# Exploring a nanobody interface on a Panacea domain

A tyrosine on one of the target's helices sits amid the side chains of a nanobody, touched by its framework and binding loops alike. The target is a bacterial antitoxin SocA-like Panacea domain-containing protein, and the binder is a 115-residue VHH. All structures and outcomes here are computed, and none has been confirmed by experiment.

Target sequence: MYTAVDLSKYIVNKCVADGHPISNLQLQKILYYIQVEFLKQGKTAFTDQIEAWQFGPVVPNAYYYFCGFGAMRITEQYDGAAQPLAEDIDSIDNIVQEKSTMNPWQVVADTHRPGGAWESIYRDGEGNHQVIPLAVMRKLG

Starting nanobody: EVQLVESGGGLVQTGDSLRLSCAASGSIDSIDQMAWFRQAPGKQRELVARVIYDDRTEYADFAKVRFTISRDTAKQTVYLQMSSLRPEDTAVYYCAVLDDFVNYWGQGTQVTVSS

Co-folded model of the target and the binder:
Amino acid sequence: MYTAVDLSKYIVNKCVADGHPISNLQLQKILYYIQVEFLKQGKTAFTDQIEAWQFGPVVPNAYYYFCGFGAMRITEQYDGAAQPLAEDIDSIDNIVQEKSTMNPWQVVADTHRPGGAWESIYRDGEGNHQVIPLAVMRKLG
Amino acid sequence: EVQLVESGGGLVQTGDSLRLSCAASGSIDSIDQMAWFRQAPGKQRELVARVIYDDRTEYADFAKVRFTISRDTAKQTVYLQMSSLRPEDTAVYYCAVLDDFVNYWGQGTQVTVSS
């Protein structure tokens, strides 16, 4: 179990070190997919809430921490990053590597898939900023 | 584009109240959310409170009891009512207009709380 901010610091630091810094938009989708993957394993990566926003799921606690970068890539390295457990690190790193190198708008589109968790809450804008419950992500994520 | 102007900062004493205002102008017919942030010297800028397009509000833990965010949609203005101010509230307070990836920031207004 991590906090979304501490896990975000790990993700950002890894992406900078790998030579592929990411934007806040990309970070939010990576956090979402990490949580979905942990739910498939019967656990959670973090307890921070995930909301349905126009361009996909967002973890507001992490979003506001990094929103000073706007749409730019996050090039800073952070102290206090999460130290993923040995049992978690492969799942986290695989998602980070996969999603950080994809076209960001394709990642957004993937979160918008019909019948998925985001769509079921966002409902064409009526659910904008509503929490996506863990149960919904478990079933439809 | 969008311009944000904060006002209402100043020097106050511990226990005082202060009301910050932020007027937005420009092409912002559909504001998703407005927020107040603060940054104390040597610290990370942090969220204080946000208000979203349907007037729901959320607050940082330190602000939940003592601060109130509100807005006047007709004037495109957001307010932060701060009460029971403490020296640790000393910071530059920034107004922001936010969506998923685009954000606009004001220049900031200084709030200084003396003991």

Residues are numbered sequentially along each chain, not by an antibody scheme. The tyrosine is target Y64, contacted by binder Q33, F37, L47, R50 and L98. To either side, CDR3 reaches target F55 and W105, while CDR1 and CDR2 meet a target loop carrying N128 and H129. Each round makes one substitution in the baseline, the best design so far.

## Round 1: D100E

What happens when this CDR3 aspartate grows by one carbon?

Result: The design ranks about level with the baseline, which stays. Like D100, the glutamate packs against target W53 and F55 and hydrogen-bonds to the F55 backbone. It adds a salt bridge to target K29 and a hydrogen bond from its own backbone to target Y63, without evident benefit.

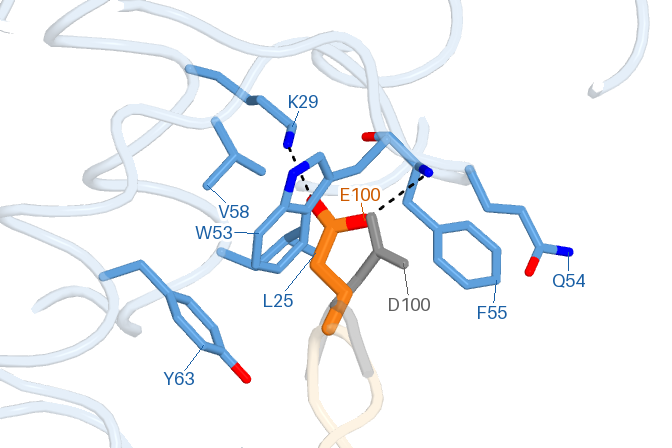
D100E near target K29, W53, F55 and Y63, with the old side chain gray, the new one orange and target residues blue. Only one of the repeated predictions is pictured each time, with dashes for its possible hydrogen bonds; the text follows the consensus of the predictions, so the two can differ.

## Round 2: D100M

How does an uncharged methionine fare in the same place?

Result: It is predicted to diminish binding sharply, and no reliable pose emerges. Methionine might seem suited to target W53 and F55, but it is a poor hydrogen-bond partner. The carboxylate's link to the F55 backbone probably matters more than extra hydrophobic surface.

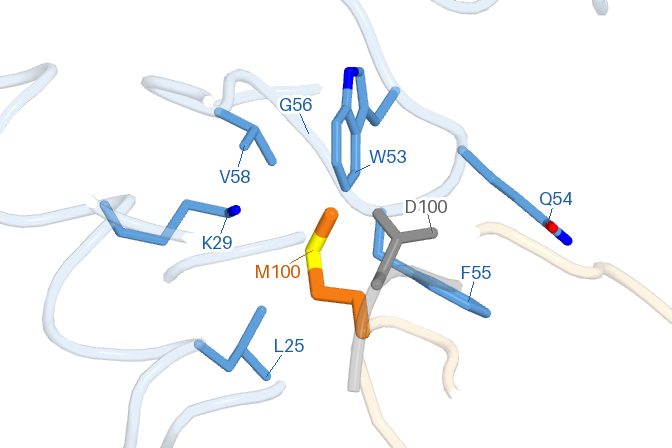
D100M with target W53, Q54 and F55 among the residues shown.

## Round 3: F101M

What follows when a flexible chain replaces the neighboring CDR3 ring?

Result: The ranking hardly moves, so F101 stays. Methionine keeps the phenylalanine's packing against target F55 and W105 and also reaches target L25. This hydrophobic patch apparently does not require an aromatic partner.

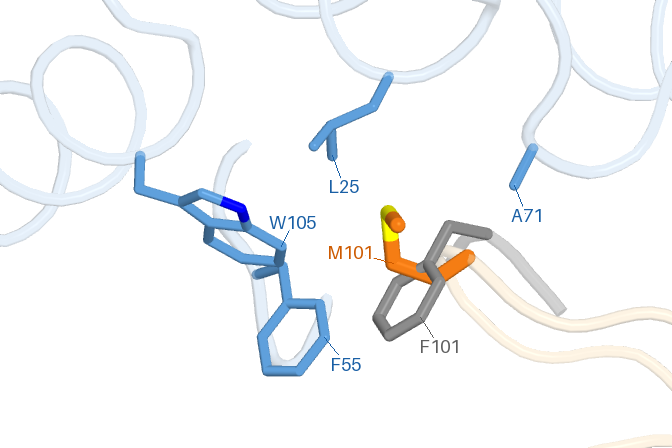
F101M beside target L25, F55, A71 and W105.

## Round 4: D99V

What does valine do in place of CDR3's other aspartate?

Result: The design ranks far lower. D99 hydrogen-bonds through its backbone to target Y63, whereas V99 only grazes that residue. The pose shifts, and binder D32 leaves target N128 and H129 for Y63 and Y64. Since the lost bond at 99 involves the backbone, the aspartate may work indirectly, by shaping the loop.

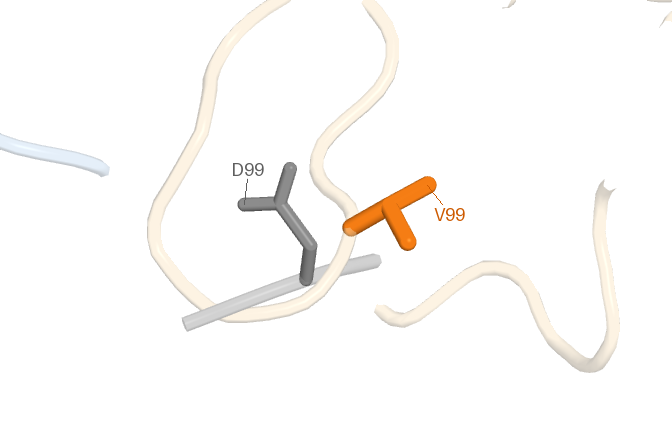
D99V, with no target residue near enough to be drawn.

## Round 5: D32L

In CDR1, how does leucine compare with the similarly shaped aspartate?

Result: Predicted binding falls steeply, leaving no dependable pose. D32 rests against target H129 and hydrogen-bonds to both N128 and H129. Leucine's side chain cannot form such bonds, which suggests that this loop needs a polar partner here.

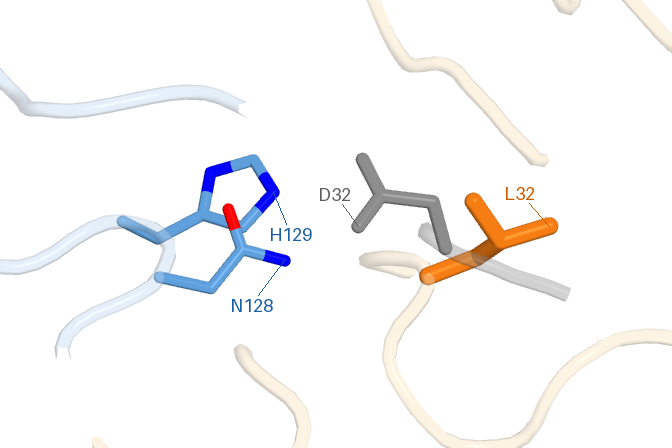
D32L next to target N128 and H129.

## Round 6: D99I

Back in CDR3, what is the effect of isoleucine at 99?

Result: This design ranks far below the baseline. It adopts a different pose, and the backbone bond to target Y63 gives way to no consistent target contact at this position. Isoleucine and valine are both hydrophobic and branch close to the backbone, and either property could disturb the loop.

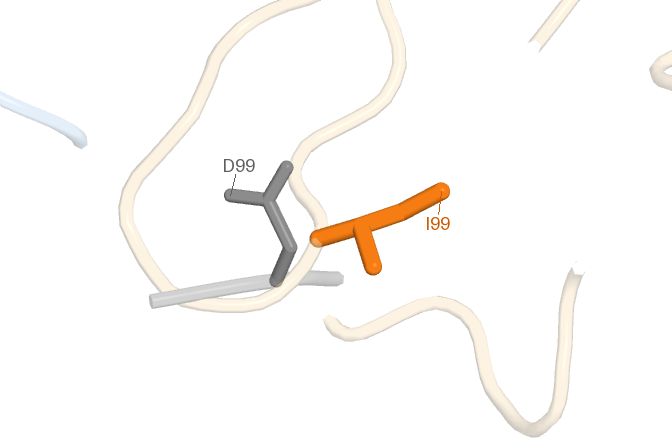
D99I, with no target residue within drawing range.

## Round 7: F101I

And what does isoleucine do two positions along?

Result: F101I is predicted to boost binding and joins the baseline. I101 packs against target F55 and W105, just as the phenylalanine does, so the contacts alone do not explain the gain. A compact, branched chain may fit this patch better than a ring or a flexible methionine.

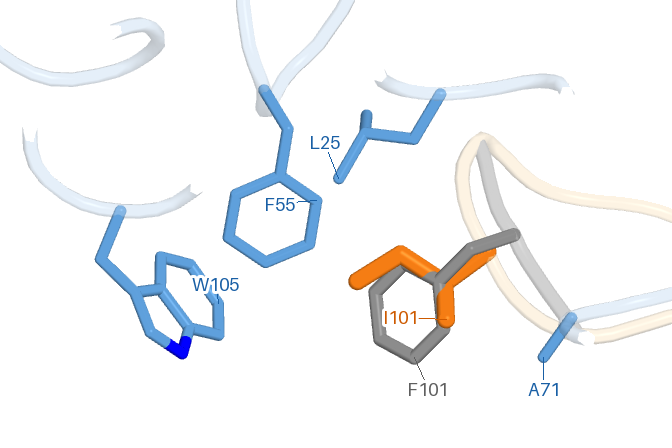
F101I among target L25, F55, A71 and W105.

## Round 8: R56K

What comes of trading one positive side chain for another in CDR2?

Result: The lysine variant ranks much lower. R56 hydrogen-bonds to the backbone of target N128, while K56 merely brushes target Q130. With charge preserved, the likely difference is the reach and geometry of arginine's guanidinium group.

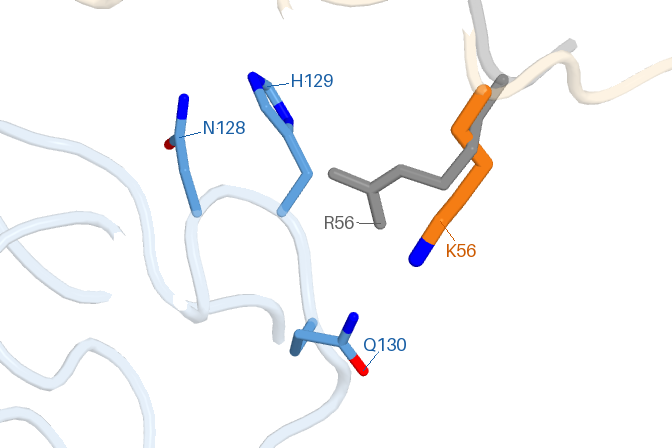
R56K near target N128, H129 and Q130.

## Round 9: N103W

How does the interface respond to tryptophan near the end of CDR3?

Result: The substitution is predicted to diminish binding greatly, and the complex has no trustworthy pose. In the current baseline, N103 lies against target G70, just past the end of a helix. Glycine lets a partner come close to the backbone, so there is probably little room for a large ring system.

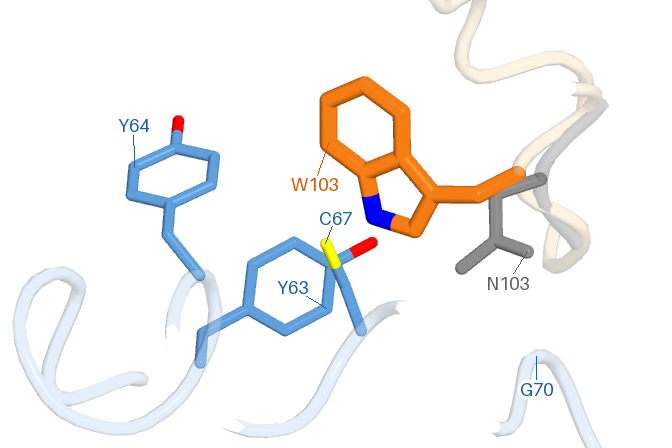
N103W laid onto the earlier design's pose, near target Y63, Y64, C67 and G70.

## Round 10: D32G

What if CDR1 position 32 has no side chain at all?

Result: The ranking drops a long way. Glycine scarcely contacts target H129, and the aspartate's hydrogen bonds to N128 and H129 disappear. Nearby contacts rearrange too: binder Q33 and R50 lose H129, and binder R56 switches from the N128 backbone to that of H129. Together with D32L, this points to a need for the aspartate's polar group.

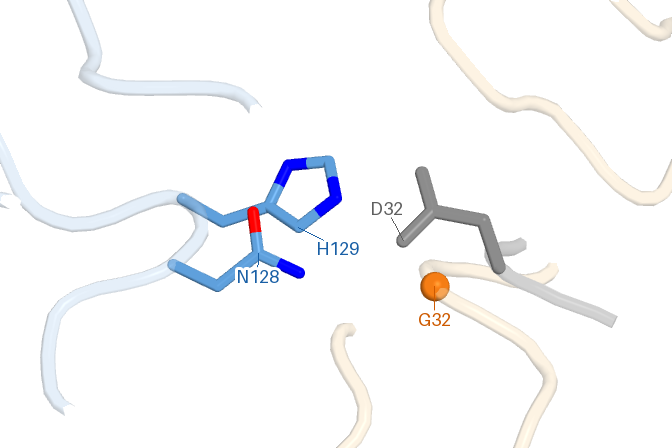
D32G beside target N128 and H129.

## Round 11: R50Q

How does neutral glutamine compare with this CDR2 arginine?

Result: R50Q ranks far lower, with no credible pose. In the baseline, R50 forms a salt bridge with target E51, packs against target Y64 and hydrogen-bonds to Y64 and H129. Glutamine can also hydrogen-bond, but it may lack the reach or shape to do so here.

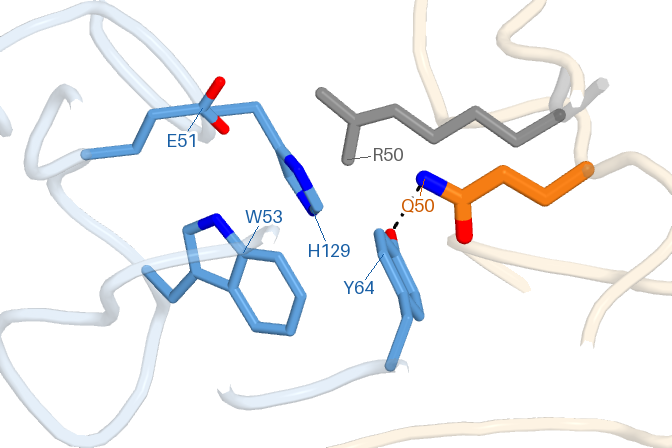
R50Q with target E51, W53, Y64 and H129.

## Round 12: N103S

What happens with a small hydroxyl side chain at CDR3 position 103?

Result: The design ranks higher, and S103 is carried forward alongside I101. Where the asparagine leans on target G70, serine hydrogen-bonds to the backbone of target C67. Binder I101 gains a backbone-to-backbone bond with target A71, although binder D32 loses its bond to N128. The smaller residue may let CDR3 settle closer, consistent with the poor showing of tryptophan.

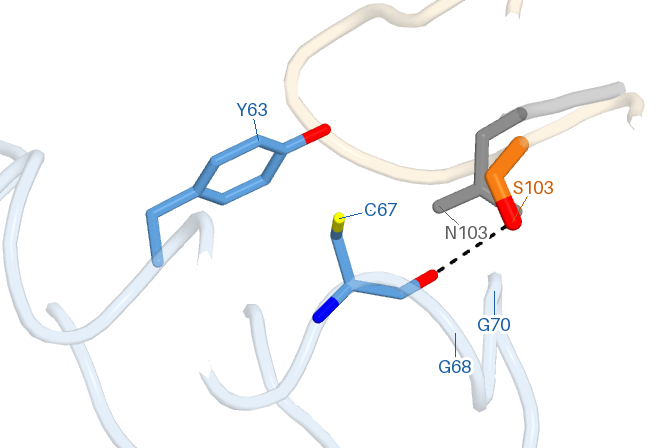
N103S near target Y63, C67, G68 and G70.

## Round 13: D100E

With I101 and S103 in place, what does glutamate at 100 do?

Result: This time it ranks lower, and D100 stays. E100 again forms a salt bridge with target K29, and its packing extends from W53 and F55 to L25 and V58. However, it lacks the hydrogen bond to the F55 backbone that it keeps in round 1. That loss may explain why the same substitution fares differently in the altered loop.

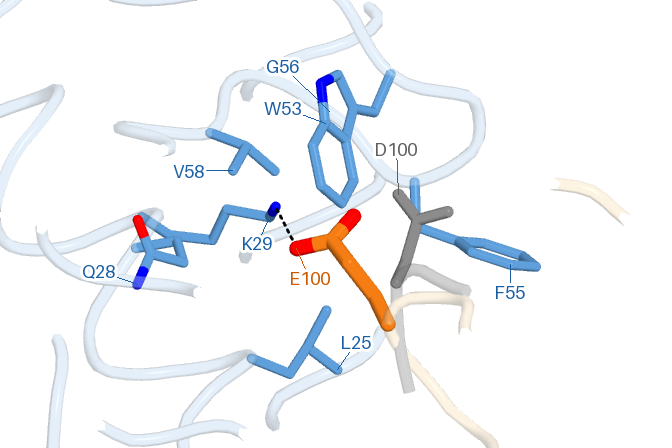
D100E on the updated baseline, near target L25, K29, W53, F55 and V58.

## Round 14: R50Y

What does tyrosine bring to CDR2 position 50?

Result: A large loss of binding is predicted. Y50 still packs against target Y64, but loses the arginine's hydrogen bond to it and the salt bridge with target E51. Binder F37 also loses Y64, and binder R56 loses the N128 backbone, despite new bonds to N128 from binder D32 and Y53. The bulky ring may nudge its neighbors out of place.

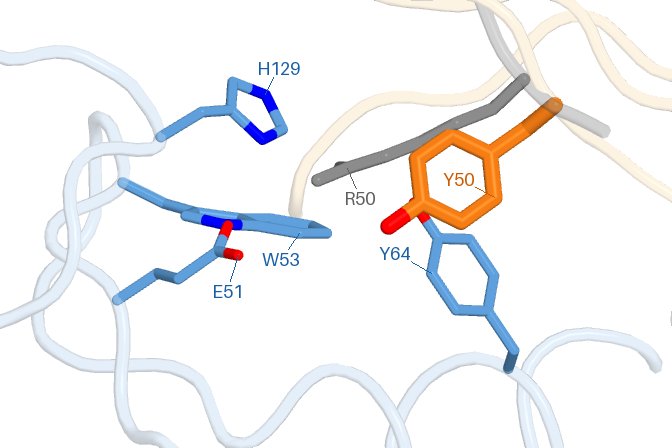
R50Y beside target E51, W53, Y64 and H129.

## Round 15: R50H

How does histidine's smaller ring behave there?

Result: Predicted binding is essentially unchanged, and the baseline keeps R50. H50 packs against target Y64 and hydrogen-bonds to it, while binder Q33 gains packing on the same ring. The salt bridge with E51 is gone and so appears dispensable. A well-placed bond to Y64, seen with arginine and histidine but with neither tyrosine nor glutamine, better fits the pattern.

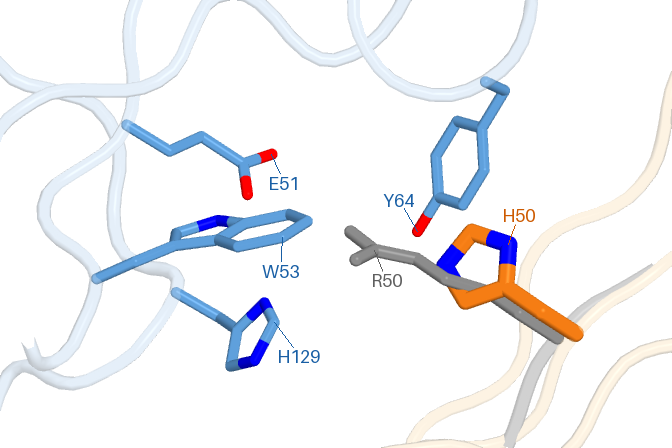
R50H near target E51, W53, Y64 and H129.

## Round 16: I52L

What changes when this CDR2 side chain branches one carbon farther out?

Result: I52L ranks higher and enters the baseline. Leucine packs against target H129, as isoleucine does. Elsewhere, binder Q33 gains packing on target Y64 and binder L98 on target Y63, while R50 loses its salt bridge with E51. The benefit may come from a subtle reseating against the helix.

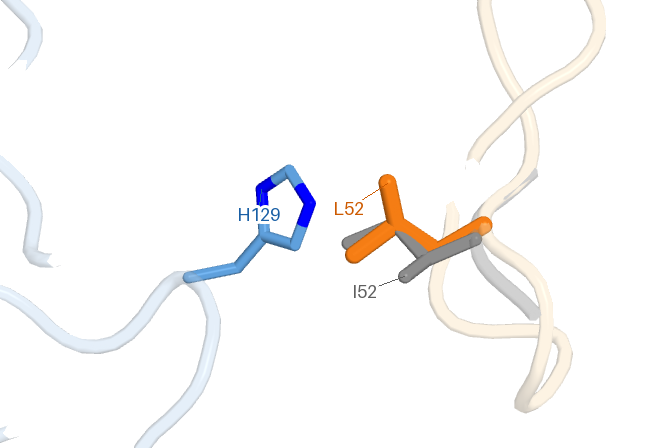
I52L beside target H129.

## The resulting design

The best design combines F101I, N103S and I52L. It ranks far higher than the starting nanobody, and its interface is predicted with confidence.

Final nanobody: EVQLVESGGGLVQTGDSLRLSCAASGSIDSIDQMAWFRQAPGKQRELVARVLYDDRTEYADFAKVRFTISRDTAKQTVYLQMSSLRPEDTAVYYCAVLDDIVSYWGQGTQVTVSS

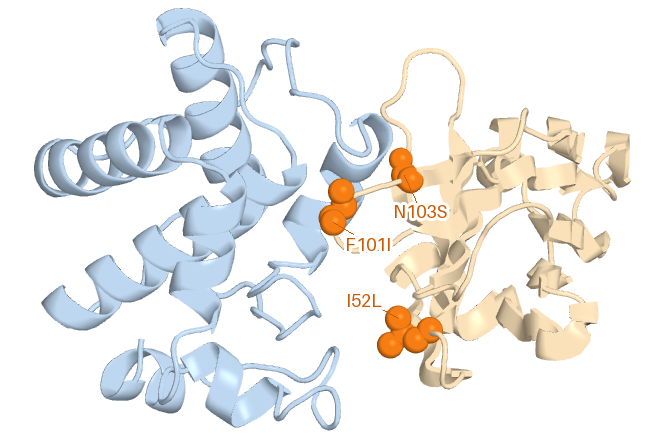
The whole final complex, with the target pale blue, the binder pale orange and side chains that differ from the start as orange spheres.

## What this target wants from a binder

The predictions favor a binder that surrounds target Y64. Binder Q33, F37, L47 and L98 pack against it, though none is varied here. Position 50 does best with arginine or histidine hydrogen-bonding to that tyrosine, and poorly with glutamine or tyrosine.

At the target's N128–H129 loop, the favored partners are aspartate at binder 32, leucine at 52 and arginine at 56. Leucine or glycine at 32, and even lysine at 56, are expected to weaken binding greatly.

In CDR3, the predictions favor aspartate over branched hydrophobic residues at 99, and at 100 an aspartate that bonds to the target F55 backbone, with methionine best avoided. Isoleucine at 101 suits the hydrophobic patch of target F55 and W105. Position 103 prefers serine to bulky tryptophan beside the backbone of target C67 and G70. Across the site, close fit and well-placed hydrogen bonds appear to count for more than salt bridges to target K29 or E51.